# Fitting a nanobody to a SnoaL-like protein

This site on a SnoaL-like protein mixes leucine, methionine and phenylalanine with serine, aspartate and arginine, spread over helices, strands and loops. A binder has to cover nonpolar surface without stripping water from polar groups that it cannot partner.

Target sequence: MGDDTTTIDAAELDARCARFFQYSAAHAWDALANLCSPDTVFAQNGHDTDLAGLLAMVDGLTSSGIEYSYSNVRRVVAPEARTVVEQHHVILRRGDGVEATPDACIVMQFDEDGAITRVEEYLDTAALAPLFA

Starting nanobody sequence: QVQLVESGGALVQPGGSLRLSCAASGFTSSPLLMRWYRQAPGKEREWVAGMLVPFHVTSYEDSVKGRFTISRDDARNTVYLQMNSLKPEDTAVYYCNVYARRDYWGQGTQVTVSS

A model of the two together, with the target as the first chain:
Amino acid sequence: MGDDTTTIDAAELDARCARFFQYSAAHAWDALANLCSPDTVFAQNGHDTDLAGLLAMVDGLTSSGIEYSYSNVRRVVAPEARTVVEQHHVILRRGDGVEATPDACIVMQFDEDGAITRVEEYLDTAALAPLFA
Amino acid sequence: QVQLVESGGALVQPGGSLRLSCAASGFTSSPLLMRWYRQAPGKEREWVAGMLVPFHVTSYEDSVKGRFTISRDDARNTVYLQMNSLKPEDTAVYYCNVYARRDYWGQGTQVTVSS
């Protein structure tokens, strides 16, 4: 008797979310793209873009000497909604020693095959002030 | 070759509005900061407004808050400064600045607020 359950289990959704941020921090963009559907929407504080836009944003950081990483990661998985919520700190370090550590909350949505379809980030922009001035 | 071209400077009466544009071309990487500065006759150049581009975060000098708005057209790599409720003390040459690894400056556009 074949198994007709199509719900992706919570551990797999958790792992895919973790891999997304691992690939982002490692600049492994081909691997990151393979986690995503072709039409994935990337949103930050209500500004929607696509993968090319995400790469341009990261290029603006890295070409000006800003490195980023993630810390204090916590996740809640809702497998019936194919959704993962991740909270983390983004650690942004500029080559002159300036650092900013905004809190972020990310809602990640998946299709029935487990491909990412939306990555929606809410970032504390007040914490970015050191990078600005 | 990187170029910044400002436009939109004009003579206006107090209370009027202007929109300045800065067209950026020749960049090989995305900018980190896009900013406006101004310099009045006999004064030092002063920062007016800026945008931290990757995050769409804006900041303003206190005397222009609520009157000036910086914005960007991502597709055209153009930054704008909308200036409302203009005052005689806003009279200055306005300069576009882009930081992408280093600072790049435009040649400036004259704004004159006079009755």

All structures and outcomes here come from computational prediction, not measurement. Numbering is sequential along each chain, with no antibody scheme applied. Each mutant is compared with the baseline, the best design so far.

## 1. p.Ser30Ile

In the binder's CDR1, Ser30 hydrogen bonds to the backbone of target Ala56 and, through its own backbone, to target Asp59. With isoleucine, predicted affinity increases greatly, and this mutant becomes the baseline.

Ile30 only brushes the target helix, but contacts appear elsewhere: binder Ser29 hydrogen bonds to target Asp59, binder Arg35 bonds to the backbone of target Phe132, and binder Tyr99 meets target Arg94. The benefit may come from how the whole interface settles.

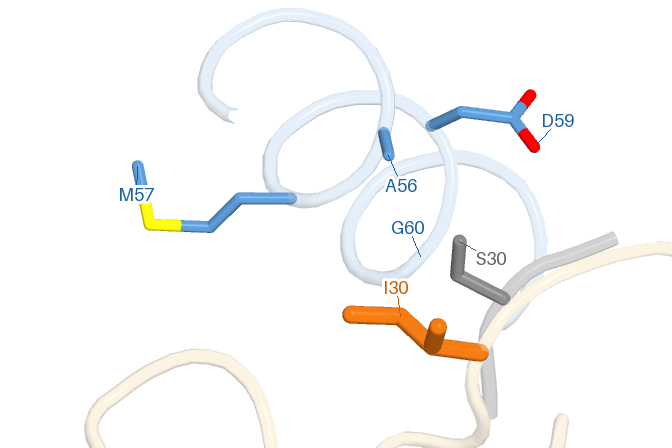
The p.Ser30Ile substitution, with the old side chain gray, the new one orange, and target Ala56, Met57, Asp59 and Gly60 blue. Each close-up shows one of several predicted models, with close polar atoms joined by dashes; the text counts only contacts that most of the models share.

## 2. p.Ile30Pro

Binder Ile30 lightly contacts target Ala56, Met57, Gly60 and Ser63. Predicted affinity decreases with proline. Pro30 rests against target Gly60, while binder Ser29 loses its hydrogen bond to target Ser63. Proline's constrained backbone may hold the loop less favorably.

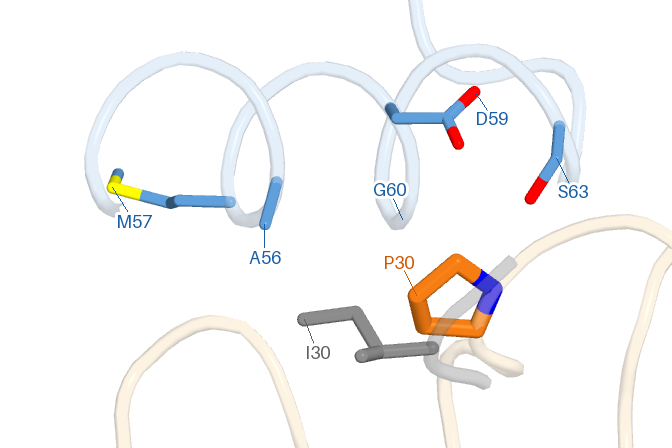
The p.Ile30Pro substitution beside target Ala56, Gly60 and Ser63.

## 3. p.Ala100Tyr

Ala100, in the binder's CDR3, grazes target Ser64. When tyrosine replaces it, predicted affinity decreases. The ring lies against target Ser63 and Ser64, but the hydrogen bond from binder Ser29 to target Asp59 disappears. Bulk here may shift the neighboring loop.

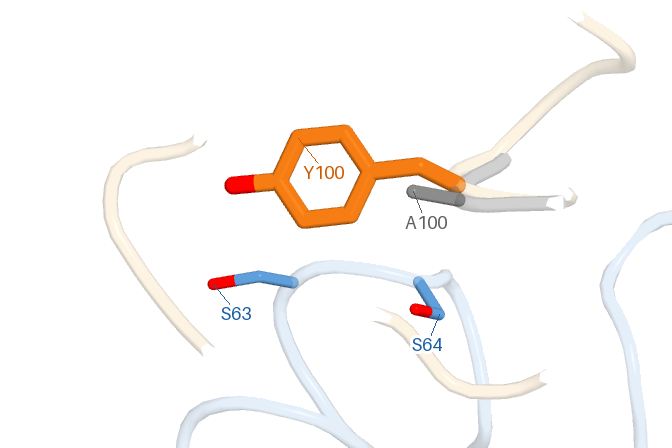
The p.Ala100Tyr substitution with target Ser63 and Ser64.

## 4. p.Phe55Leu

In the binder's CDR2, Phe55 sits among target Leu61, Leu92, Leu123 and Leu128. Leucine decreases predicted affinity. It contacts target Met57 and Leu61 but loses the rest of the cluster, suggesting that hydrophobicity without the ring's reach is insufficient.

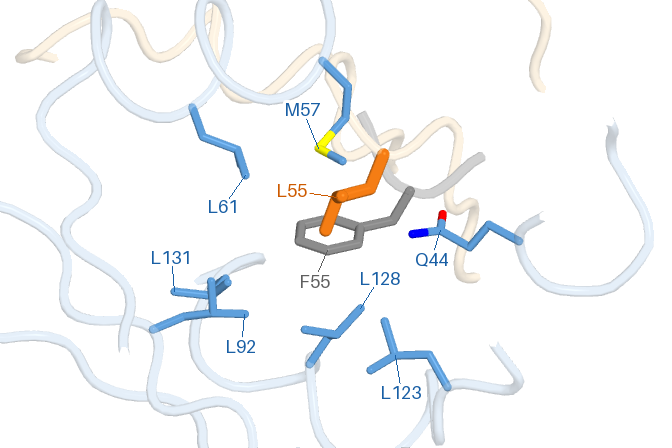
The p.Phe55Leu substitution among target Met57, Leu61, Leu92, Leu123 and Leu128.

## 5. p.Phe55Arg

Arginine now replaces binder Phe55 in the same cluster of target leucines. Predicted affinity decreases sharply. Arg55 only skims target Gln44 and Met57, and binder Arg35 comes near the like charge of target Arg94. The leucines probably offer nothing to compensate for burying a charge.

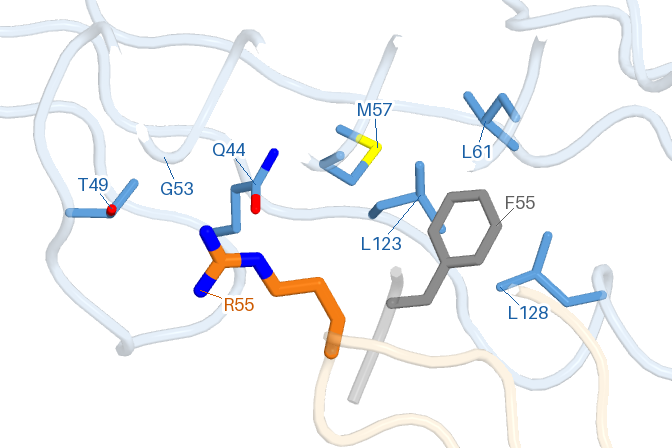
The p.Phe55Arg substitution near target Gln44, Met57, Leu61 and Leu123.

## 6. p.Leu33Phe

Leu33, in the binder's CDR1, leans on target Phe132. Phenylalanine brings a large decrease in predicted affinity. The ring touches both Leu131 and Phe132 of the target, yet the contacts that binder Ser29, Arg35 and Tyr99 gain in mutant 1 vanish. A larger residue may prop the surfaces apart.

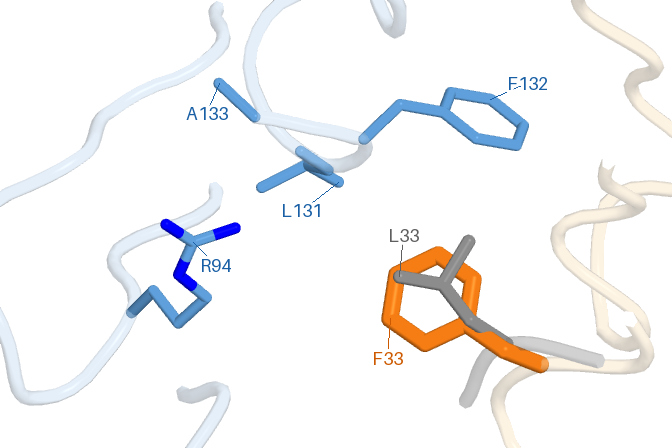
The p.Leu33Phe substitution with target Arg94, Leu131, Phe132 and Ala133.

## 7. p.Phe55Ile

Binder Phe55, surrounded by target leucines, is changed to isoleucine. Predicted affinity decreases steeply. Ile55 lies against target Met57 instead of the cluster, and binder Ser29 loses its hydrogen bonds to target Asp59 and Ser63. A short side chain branching near the backbone seems poorly shaped for this pocket.

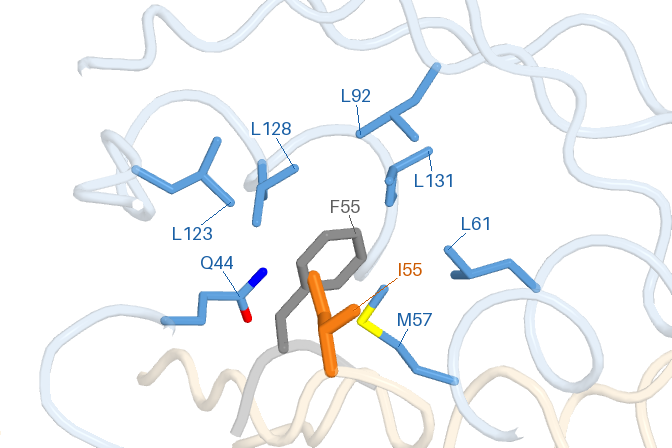
The p.Phe55Ile substitution among target Met57, Leu61, Leu92, Leu123 and Leu128.

## 8. p.Leu32Phe

Leu32, in the binder's CDR1, contacts target Ser64 and Ile66, with a backbone hydrogen bond to that serine. Predicted affinity increases with phenylalanine, which joins Ile30 in the baseline.

Phe32 spans target Leu61, Ile66, Arg94 and Leu131, while binder Phe55 gives up its contact with target Leu61. The broad ring plausibly fills nonpolar space that leucine leaves open.

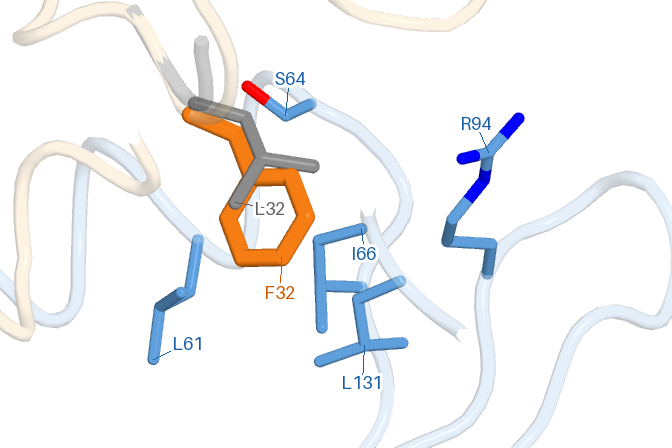
The p.Leu32Phe substitution with target Leu61, Ser64, Ile66, Arg94 and Leu131.

## 9. p.Ser59Ile

In the binder's CDR2, Ser59 borders target Phe132. With isoleucine there, predicted affinity decreases. Ile59 touches the same ring, and binder Phe32 adds a contact with target Ser64, so the contacts do not explain the loss.

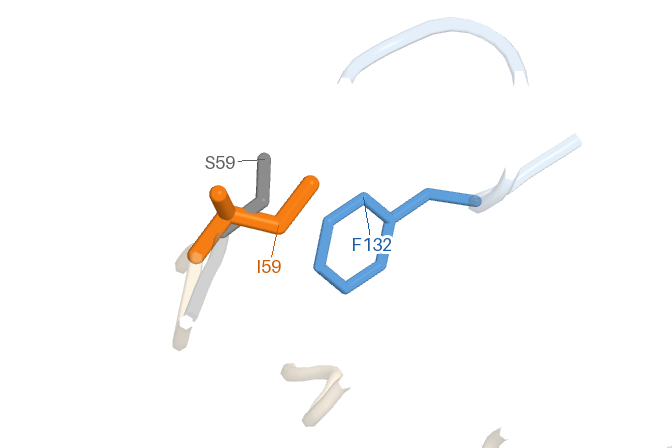
The p.Ser59Ile substitution beside target Phe132.

## 10. p.Leu52Lys

Leu52, in the binder's CDR2, nestles against target Leu128, Leu131 and Phe132. Lysine greatly decreases predicted affinity. The modelled complex is too uncertain for new contacts to be described, but placing a charge on this nonpolar patch is a likely cause.

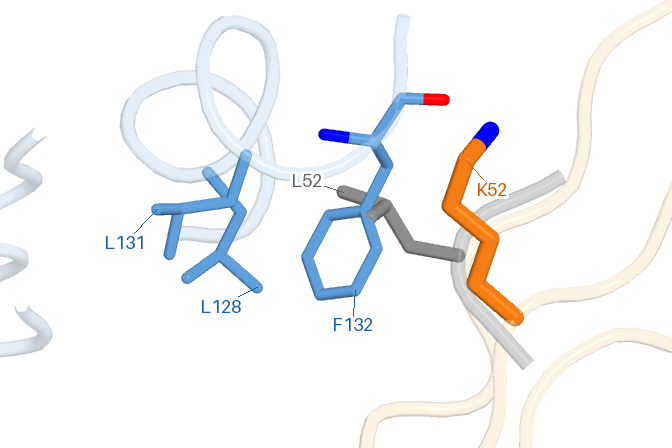
The p.Leu52Lys substitution with target Leu128, Leu131 and Phe132.

## 11. p.Gly50Asp

Gly50, also in the binder's CDR2, makes marginal contact with target Phe132. Aspartate causes a large decrease in predicted affinity. Asp50 presses against that ring, and binder Ser59 loses contact with it. Crowding, the cost of dehydrating a carboxylate, or both may be responsible.

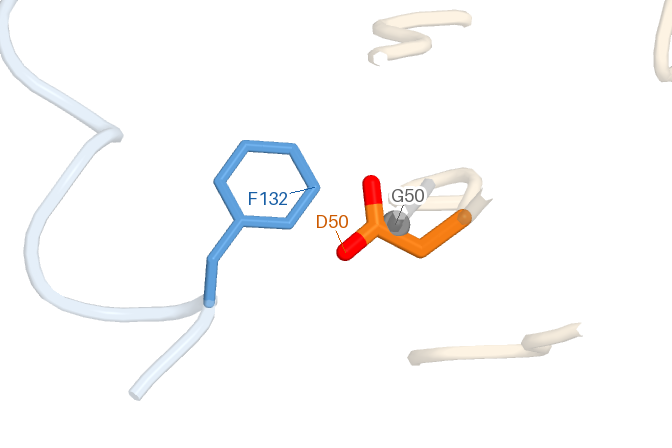
The p.Gly50Asp substitution next to target Phe132.

## 12. p.Phe55Leu

This substitution returns on a baseline containing Phe32, where binder Phe55 contacts target Leu92, Leu123 and Leu128. Predicted affinity again decreases. Leu55 makes only glancing contact with target Gln44, Met57 and Leu128, so the added ring at position 32 apparently cannot stand in for this one.

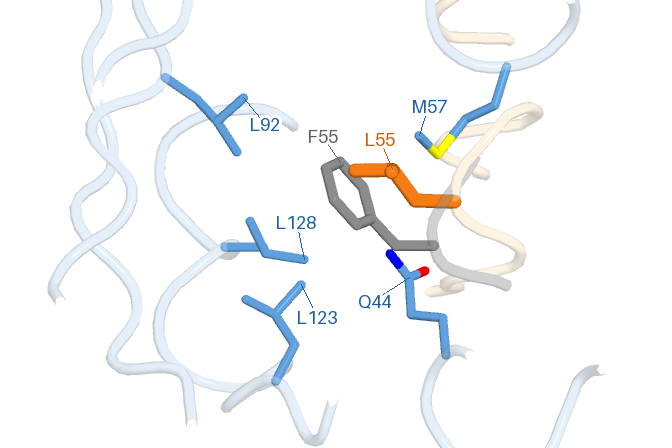
The p.Phe55Leu substitution with target Gln44, Met57, Leu92, Leu123 and Leu128.

## 13. p.Ile30Leu

Binder Ile30, now resting against target Ala56, is exchanged for its isomer leucine. Predicted affinity is about the same, and the baseline keeps isoleucine. Leu30 retains the contact, suggesting that the exact branching matters little here.

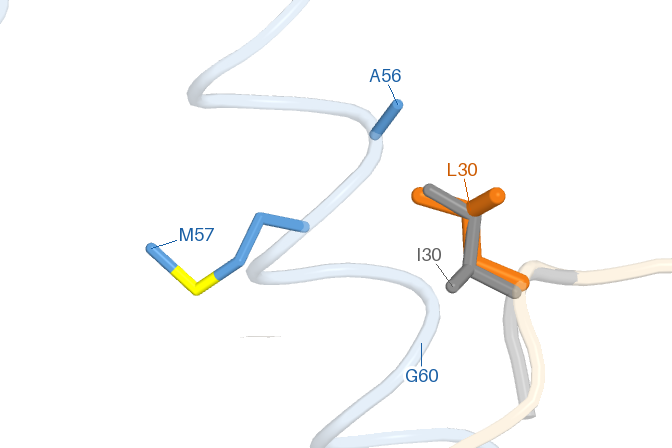
The p.Ile30Leu substitution beside target Ala56, Met57 and Gly60.

## 14. p.Ser29Arg

Ser29, in the binder's CDR1, hydrogen bonds to target Asp59 and Ser63. Arginine leaves predicted affinity essentially unchanged, so serine stays. Arg29 touches both residues and forms a salt bridge with the aspartate, which may merely repay the lost hydrogen bonds.

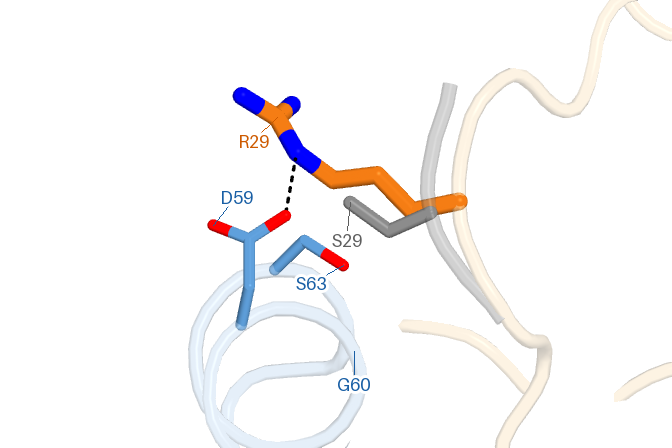
The p.Ser29Arg substitution with target Asp59, Gly60 and Ser63.

## 15. p.Leu33Glu

Glutamate replaces binder Leu33, which lies against target Phe132. Predicted affinity decreases markedly. Glu33 scarcely reaches target Leu131, Phe132 and Ala133, and binder Arg35 loses its hydrogen bond to the backbone of target Phe132. A carboxylate is probably a poor partner for this nonpolar surface.

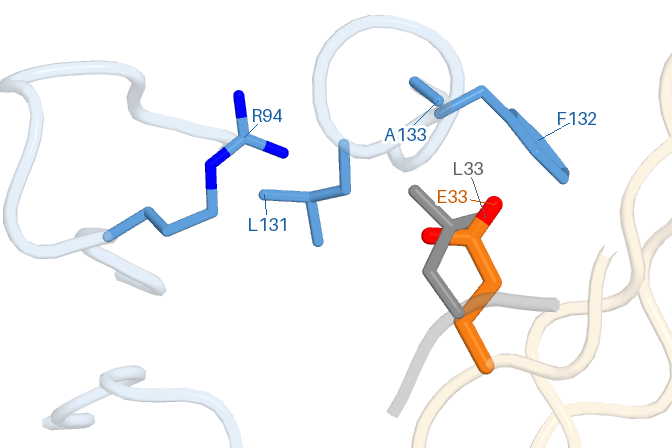
The p.Leu33Glu substitution near target Arg94, Leu131, Phe132 and Ala133.

## 16. p.Ala100Gly

Binder Ala100 now sits against target Ser64, and glycine removes its methyl group. Predicted affinity increases, and Gly100 enters the baseline.

Contact with target Ser64 becomes faint, while binder Tyr99 gains a hydrogen bond to the backbone of target Gly95. Extra room or backbone freedom may let CDR3 settle better. There are losses too: binder Phe32 leaves target Arg94 and Leu131, and binder Arg35 no longer bonds to target Phe132.

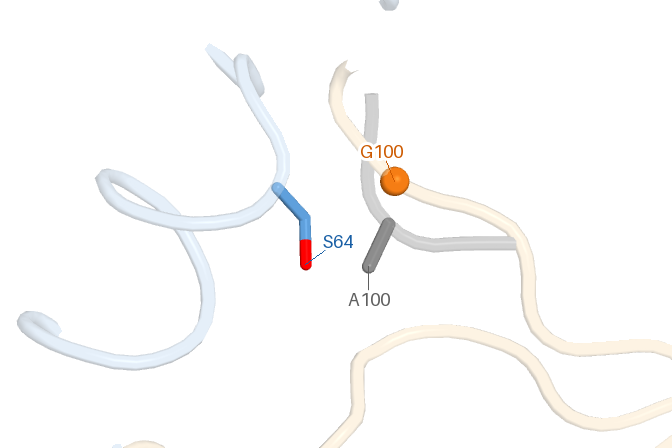
The p.Ala100Gly substitution beside target Ser64.

## 17. p.His56Arg

In the binder's CDR2, His56 lies against target His47. Predicted affinity holds roughly steady with arginine, which is not carried forward. Arg56 keeps the same partner, suggesting that this contact does not require a histidine ring.

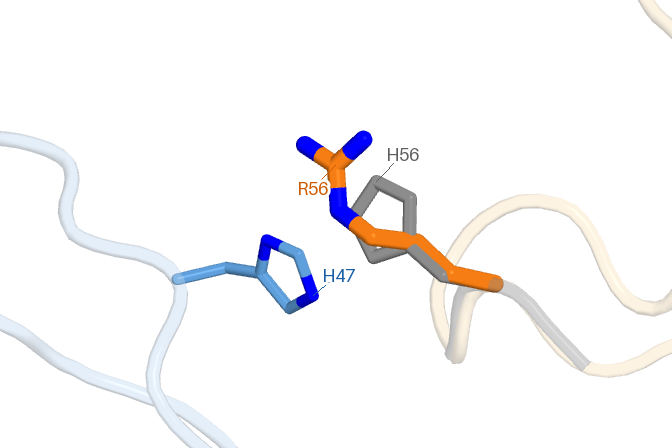
The p.His56Arg substitution next to target His47.

## 18. p.Tyr99Phe

Tyr99, in the binder's CDR3, contacts target Arg94 and hydrogen bonds to the backbone of target Gly95. Removing its hydroxyl makes little difference to predicted affinity, and tyrosine remains. Phe99 lacks the bond but touches target Arg94 and Asp96. That hydrogen bond alone is therefore unlikely to explain the benefit of Gly100.

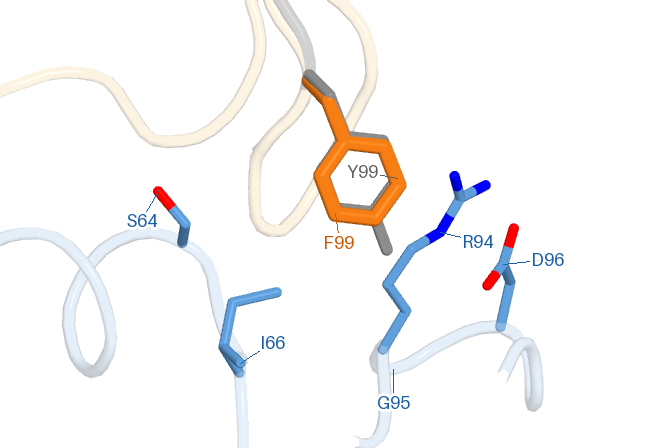
The p.Tyr99Phe substitution with target Arg94, Gly95 and Asp96.

## The resulting design and what the target wants

The best design is mutant 16, combining p.Ser30Ile, p.Leu32Phe and p.Ala100Gly. Its predicted affinity is far higher than that of the starting nanobody, and its interface is modelled with confidence.

Final sequence: QVQLVESGGALVQPGGSLRLSCAASGFTSIPFLMRWYRQAPGKEREWVAGMLVPFHVTSYEDSVKGRFTISRDDARNTVYLQMNSLKPEDTAVYYCNVYGRRDYWGQGTQVTVSS

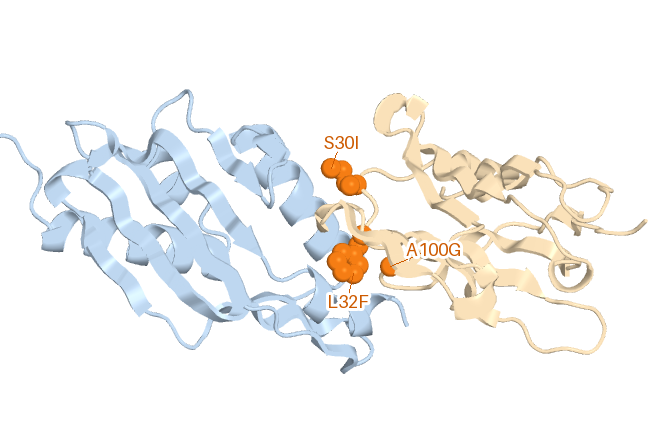
The whole final complex, with the target pale blue, the binder pale orange, and side chains that differ from the start as orange spheres.

The predictions favor a closely fitted nonpolar core. Binder Phe55 reaches target Leu92, Leu123 and Leu128, binder Phe32 covers target Leu61 and Ile66, and binder Leu33 and Leu52 meet the patch around target Phe132. Aromatic rings are preferred at binder positions 32 and 55, whereas position 33 fares best with leucine.

Around that core, they favor isoleucine or leucine at binder position 30 and glycine at 100. There is latitude for serine or arginine at 29, histidine or arginine at 56, and tyrosine or phenylalanine at 99.

They disfavor the charges tried at binder positions 33, 50, 52 and 55, smaller aliphatic residues at 55, proline at 30, and added bulk at 33, 59 or 100. New local contacts can accompany a decrease in predicted affinity, so each substitution is best judged across the whole interface.